Mutating a minibinder against a Chloroflexota nucleotidyltransferase domain

This site mixes greasy side chains with carboxylates and polar loops, so a binder has to bury the former without stranding the latter away from water. The target is a polymerase beta nucleotidyltransferase domain-containing protein from Chloroflexota. All structures and binding effects here are computed, and however plausible, none is measured.

Target sequence: MVEAEIAEYKRHWRERAAREAARRRELASKARAEAKRAAQMLVHRFGASHVYLFGSLAYGDWFHGWSDVDLAVEGIAPECFFKAWAAASAYSDVQIELVNLDEVGEQMRKLILKYGELLCDAGTD

Starting binder: MSEEEREATEELLEAAMKSAHEGKQKQKELRRKGLLSGELNAAFDSFNDSPRFMIFSLVIILEHN

Modelled complex:
Amino acid sequence: MVEAEIAEYKRHWRERAAREAARRRELASKARAEAKRAAQMLVHRFGASHVYLFGSLAYGDWFHGWSDVDLAVEGIAPECFFKAWAAASAYSDVQIELVNLDEVGEQMRKLILKYGELLCDAGTD
Amino acid sequence: MSEEEREATEELLEAAMKSAHEGKQKQKELRRKGLLSGELNAAFDSFNDSPRFMIFSLVIILEHN
């Protein structure tokens, strides 16, 4: 009886954790769709050559609904960077944090290129 | 990484996602409790003043451990 009660509590805890992880994956899926649309806009309207996803959304199990969406860009003219950030933010229901890969430290650039996800590039017209 | 260290890392991630200030406070707390590895502490010292980078580093660590 005591062992069954302990097993029941452990099962409830695991079921709760699984539901929360599934919820985070669902929120991450929606946020990824928005990030992809923002990345395409950055390429087509602002001349970005590459747009990467990084941060918690790059690994969806760690994305929470209140999390920022982290995008890193290459190829946007410096004078246009803040306009690009504003446009991406207005385009999306999630909070966008935009990073300029042309200006970040080398260590951060290497991690984004290694572990980030390429969402969009200017490979074709 | 132990379950206790993983839980501490998850708490740190959550704090850092709320704000840089909360992330730094939580990191100091967990360091004093001995719940952060030396590699993680060194990474935070190297990534000075970049909260988005700290979050990404934590996510990478959690995914690969």

The 65-residue starting binder has no reliable placement on the target. Each step mutates the parent, meaning the best binder so far.

Step 1 combines p.Leu13Phe in helix 1 with p.Phe47Tyr in helix 2. Taken together, they appear to disfavor binding. Neither version docks convincingly, so contacts cannot explain the difference.

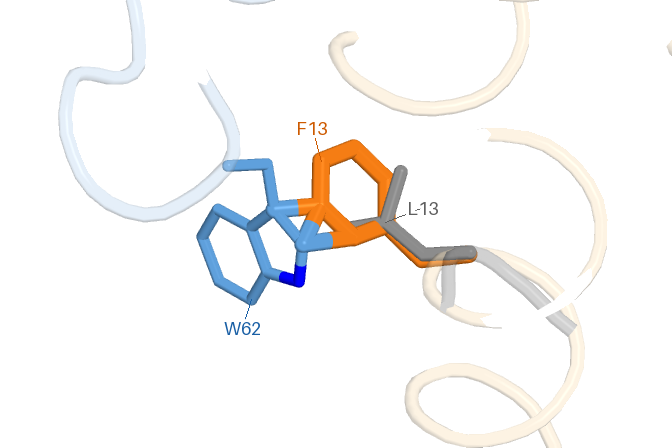
The p.Leu13Phe site near target Trp62, with the old binder laid onto the new pose, the old side chain gray, the new one orange and target residues blue. The close-ups each come from a single predicted structure, whose polar contacts are dashed; only those that persist from model to model count as bonds in the text.

Step 2 introduces p.Met17Gln in helix 1. For this binder, predicted association is favored over the parent. A defined pose emerges, with Gln17 hydrogen-bonding to target Ser56, Ser67 and the backbone of Trp62. An amide probably suits this polar patch better than a thioether. This becomes the parent.

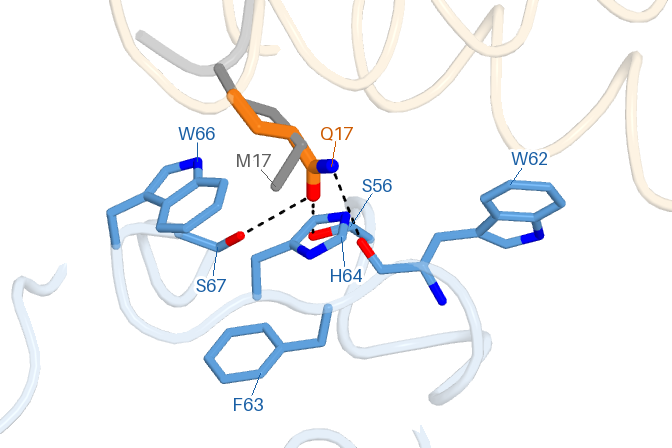
The p.Met17Gln site with target Ser56, Trp62 and Ser67.

Step 3 makes p.Glu14Arg, p.Lys18Met and p.Phe56His. Expected effect on affinity: strongly detrimental. In the parent, Glu14 grazes target Trp66, Lys18 rests against it, and Phe56, in helix 2, sits among target Phe54, Gly55, Leu111, Ile112 and Tyr115. The variant loses its defined pose. Polar histidine may suit that greasy pocket poorly, though any of the three could be responsible.

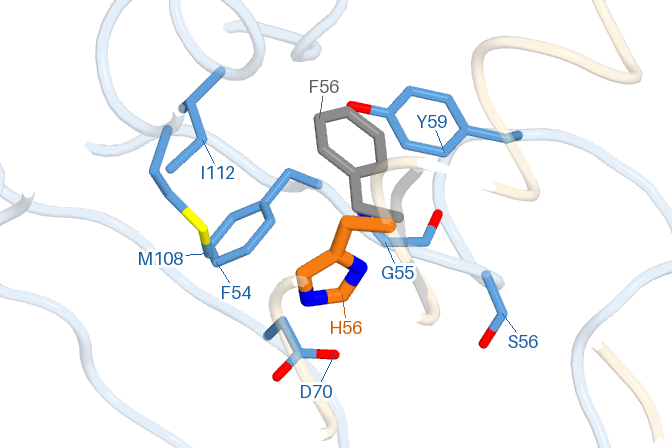
The p.Phe56His site with target Phe54, Gly55 and Ile112.

Step 4 brings p.Glu14Gln, p.Gln17Arg and p.Phe56Tyr. In this model, they leave the binder much worse at binding. No dependable pose remains. Arginine may not reproduce the hydrogen bonds of Gln17, and tyrosine's hydroxyl may lack a partner, but these effects are not separated.

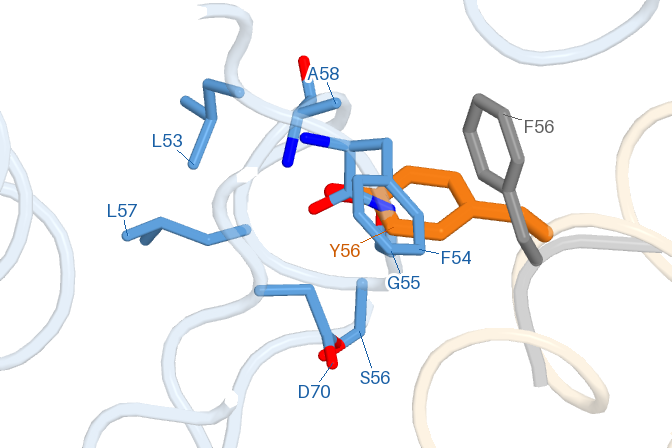
The p.Phe56Tyr variant laid onto the earlier design's pose, with target Phe54, Gly55 and Asp70.

Step 5 is p.Phe56Trp. Taken on its own, it appears to disfavor binding. Docking becomes uncertain, suggesting that this parent cannot readily seat the larger ring where phenylalanine sits.

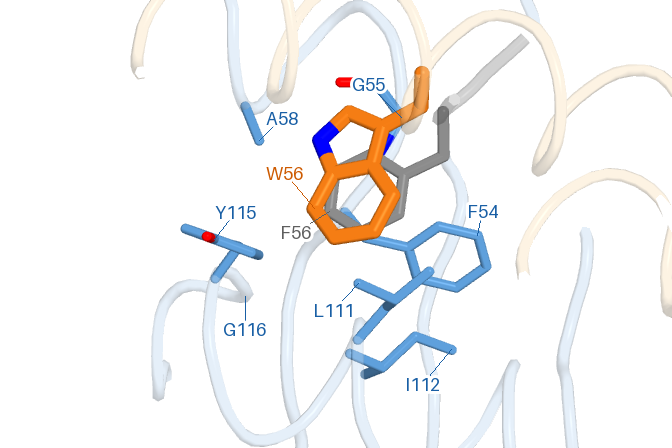
The p.Phe56Trp site with target Phe54, Leu111 and Tyr115.

Step 6 pairs p.Phe53His with p.His64Glu, both in helix 2. Predicted association is strongly disfavored relative to the parent. Binder Phe53 normally covers target Gln107, Met108 and Leu111, and binder His64 leans on target Tyr115. Both replacements are more polar, which may explain why the pose dissolves.

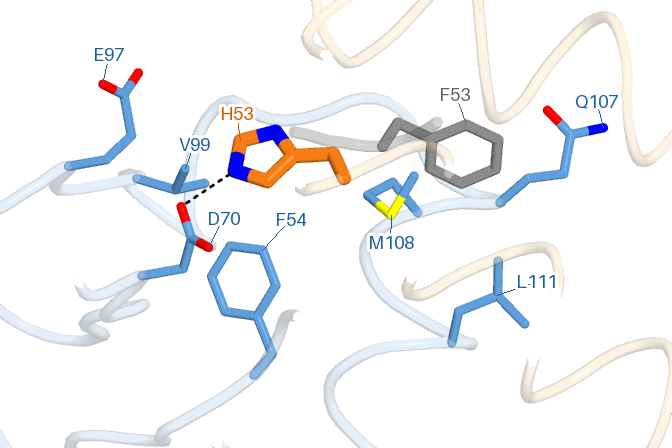
The p.Phe53His site with target Gln107, Met108 and Leu111.

Step 7 makes p.Leu13Phe, p.Phe53Leu and p.Leu62Lys. Expected effect on affinity: strongly detrimental. Binder Leu13 and Leu62 both touch target Trp62 in the parent, whereas the variant has no credible placement. Changing both partners of that indole while shrinking residue 53 plausibly disturbs two patches at once.

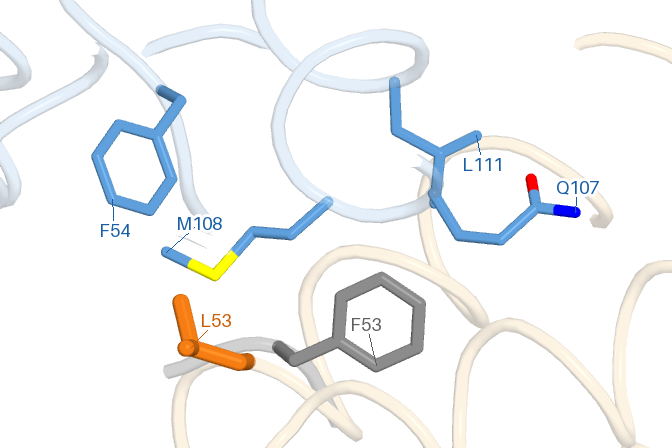
The p.Phe53Leu site with target Gln107, Met108 and Leu111.

Step 8 joins p.Arg52Met and p.Phe53Trp. In the model, they leave the binder far poorer at binding. Arg52 lies against target Glu97 in the parent. Removing that positive charge or enlarging the neighboring ring could account for the lost pose.

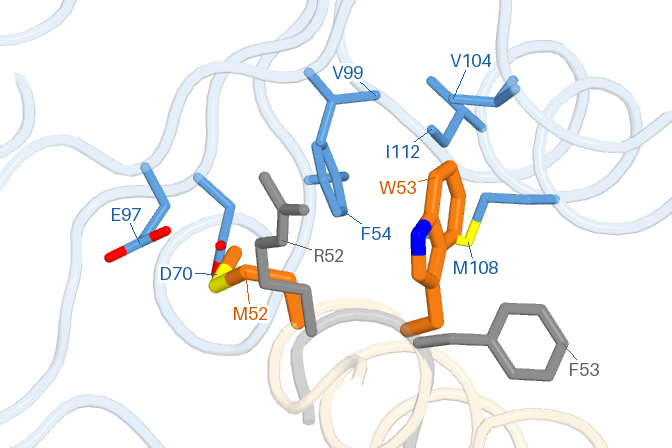
The p.Arg52Met, p.Phe53Trp variant laid onto the earlier design's pose, with target Glu97 and Met108.

Step 9 is p.Phe47Asn. By itself, it appears to disfavor binding. Phe47 contacts target Gln107, and with asparagine the placement is unreliable. The smaller side chain may cover less surface or support helix 2 less well.

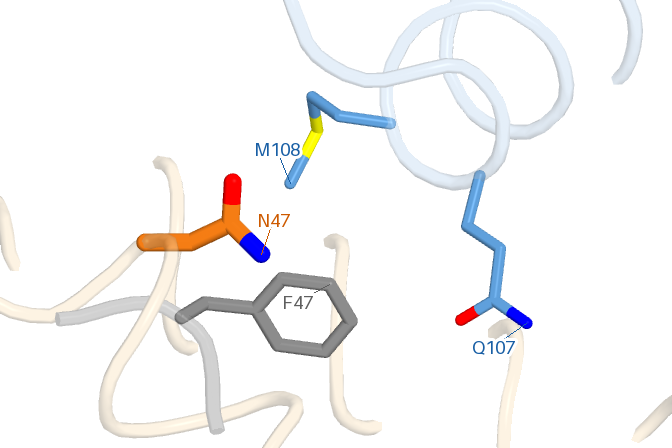
The p.Phe47Asn site with target Gln107 and Met108.

Step 10 combines p.Arg52Glu, p.Phe53Tyr and p.His64Phe. Modelled association is heavily disfavored relative to the parent. No clear pose survives. An acid facing target Glu97 is a reasonable suspect, although the contacts of the other two positions with target Leu111 and Tyr115 are also at stake.

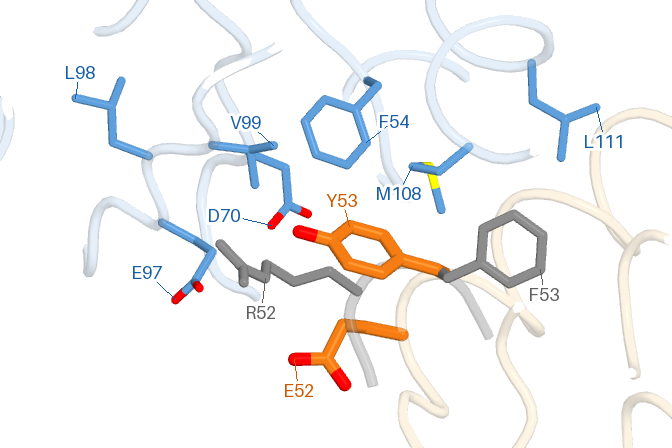
The p.Arg52Glu and p.Phe53Tyr sites with target Glu97, Met108 and Leu111.

Step 11 pairs p.Pro51Ser with p.Phe56Trp. Expected effect on affinity: strongly beneficial. Trp56 keeps all of phenylalanine's contacts and adds target Ala58, Tyr59, Met108 and Gly116. Binder His21 now packs against target Trp66 and hydrogen-bonds to its backbone, and binder Lys24 reaches target Asp68. Gln17 gives up its bonds to the target serines, and Phe47 leaves target Gln107.

Residue 51 has no lasting target contact before or after, yet it is the only difference from step 5. Replacing rigid proline may let helix 2 adjust to seat the indole, though serine is not tested alone. The double mutant becomes the parent.

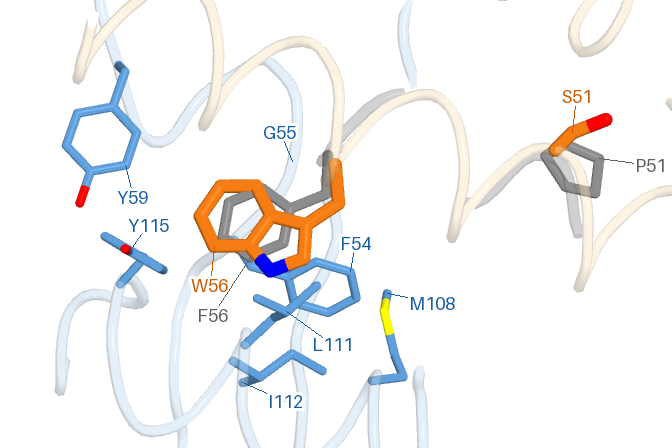
The p.Phe56Trp and p.Pro51Ser sites with target Phe54, Tyr59, Met108 and Tyr115.

Step 12 makes p.Val59Met and p.Ile60Leu in helix 2. In this model, they leave the binder much worse at binding. Met59 keeps target Trp62 and trades target Tyr59 for Gly55 and Ser56. Leu60 retains target Leu111 and Tyr115 and adds Tyr59. Binder Glu63 loses its hydrogen bond to target Trp62, but the contacts hardly explain so large a drop.

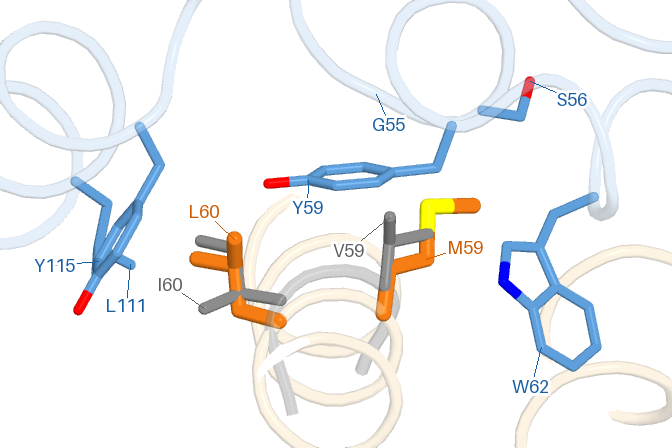
The p.Val59Met and p.Ile60Leu sites with target Tyr59, Trp62 and Tyr115.

Step 13 brings p.Glu10Ile, p.Lys18Met and p.Phe53Tyr. Together, they appear to disfavor binding. Each keeps its target partners: Trp62 for residue 10, Trp66 for residue 18, and Gln107, Met108 and Leu111 for residue 53. Binder Glu14 and Gln17 gain hydrogen bonds to target His64 and Ser56, respectively, but binder His21 and Lys24 release target Trp66 and Asp68, which may be the greater cost.

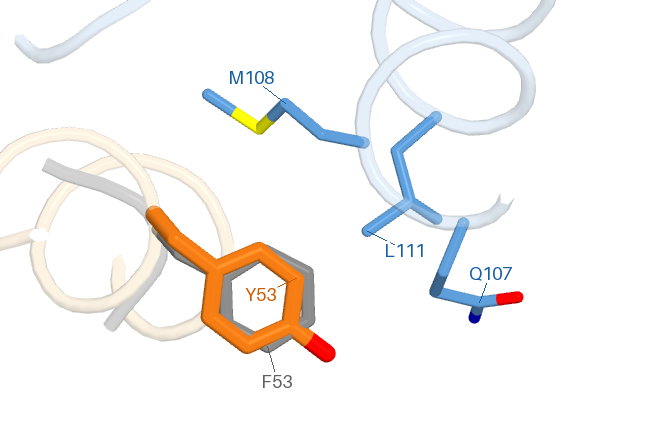
The p.Phe53Tyr site with target Gln107, Met108 and Leu111.

Step 14 is p.Ile60Phe. For this binder, predicted association is strongly disfavored relative to the parent. Ile60 nestles against target Leu111 and Tyr115, while phenylalanine yields no trustworthy pose. The space probably suits a compact, branched side chain better than a flat ring.

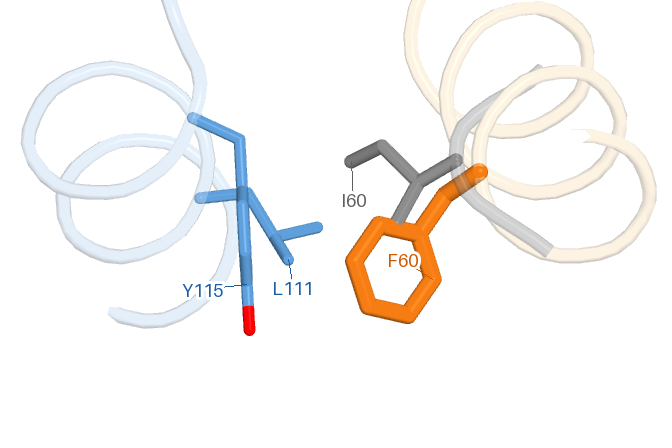
The p.Ile60Phe site with target Leu111 and Tyr115.

Step 15 combines p.Lys28Phe, p.Leu62Asp and p.Glu63Val. Expected effect on affinity: strongly detrimental. In the parent, Lys28 in helix 1 hydrogen-bonds to target Gln95, Leu62 touches target Trp62, and Glu63 hydrogen-bonds to that tryptophan while resting on target Tyr59. Removing both bonding groups and putting a charge against the indole may jointly explain the loss of the pose.

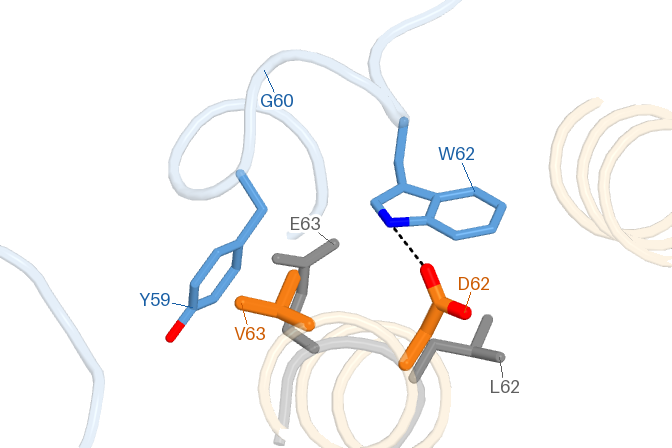
The p.Glu63Val and p.Leu62Asp sites with target Tyr59 and Trp62.

Step 16 makes p.Lys18Glu, p.Ala43Lys and p.Val59Ile. In this model, they leave the binder better at binding. Ile59 keeps target Tyr59 and exchanges target Trp62 for Gly55 and Ser56. Glu18 only brushes target Trp66, and residue 43 still has no stable contact. Binder Glu14 gains packing on target Trp62 and a hydrogen bond to target His64. Meanwhile, binder His21 and Glu63 lose their hydrogen bonds to target Trp66 and Trp62, and Trp56 slips off target Ile112. Isoleucine may fill its space better, but no single mutation can be credited. All three are kept.

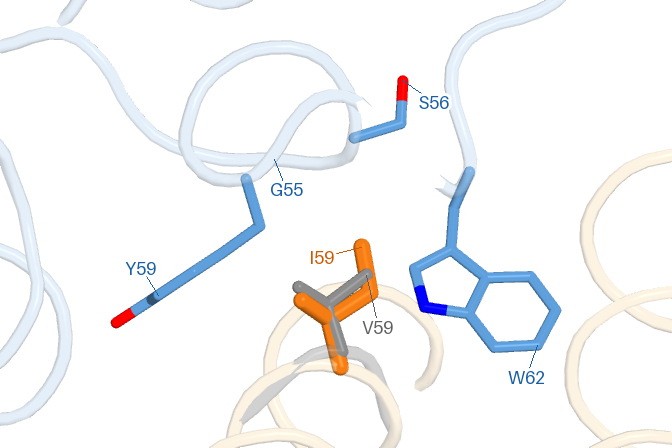
The p.Val59Ile site with target Gly55, Ser56, Tyr59 and Trp62.

The best design overall comes from step 16 and carries p.Met17Gln, p.Lys18Glu, p.Ala43Lys, p.Pro51Ser, p.Phe56Trp and p.Val59Ile. It has a well-defined modelled interface and is predicted to bind far better than the start.

Final binder: MSEEEREATEELLEAAQESAHEGKQKQKELRRKGLLSGELNAKFDSFNDSSRFMIWSLIIILEHN

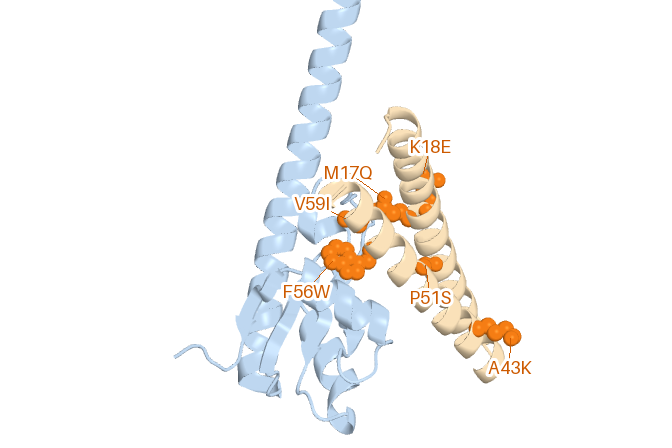
The whole final complex, with the target pale blue, the binder pale orange and side chains that differ from the start as orange spheres.

The predictions favor a hydrophobic face on helix 2. Binder Trp56, accompanied by Ser51, fills the pocket around target Phe54, Tyr59, Met108, Leu111 and Tyr115, flanked by binder Phe53 and the branched Ile59 and Ile60. Binder Leu13 and Leu62 cover target Trp62, and binder His21 covers target Trp66. Around this core, the models favor matched polar groups: binder Gln17 for the backbone of target Trp62, Glu14 for target His64, Lys28 for target Gln95, and binder His64 for target Tyr59. Positive side chains meet the acids, with binder Lys24 bridging target Asp68 and Glu97, and Arg52 also pairing with Glu97.

The predictions argue against phenylalanine at binder position 60 and against Trp56 while Pro51 remains. Less certainly, since these changes come only in combinations, they discourage replacing Phe53, removing the positive charge at 52, or putting a charge at 62.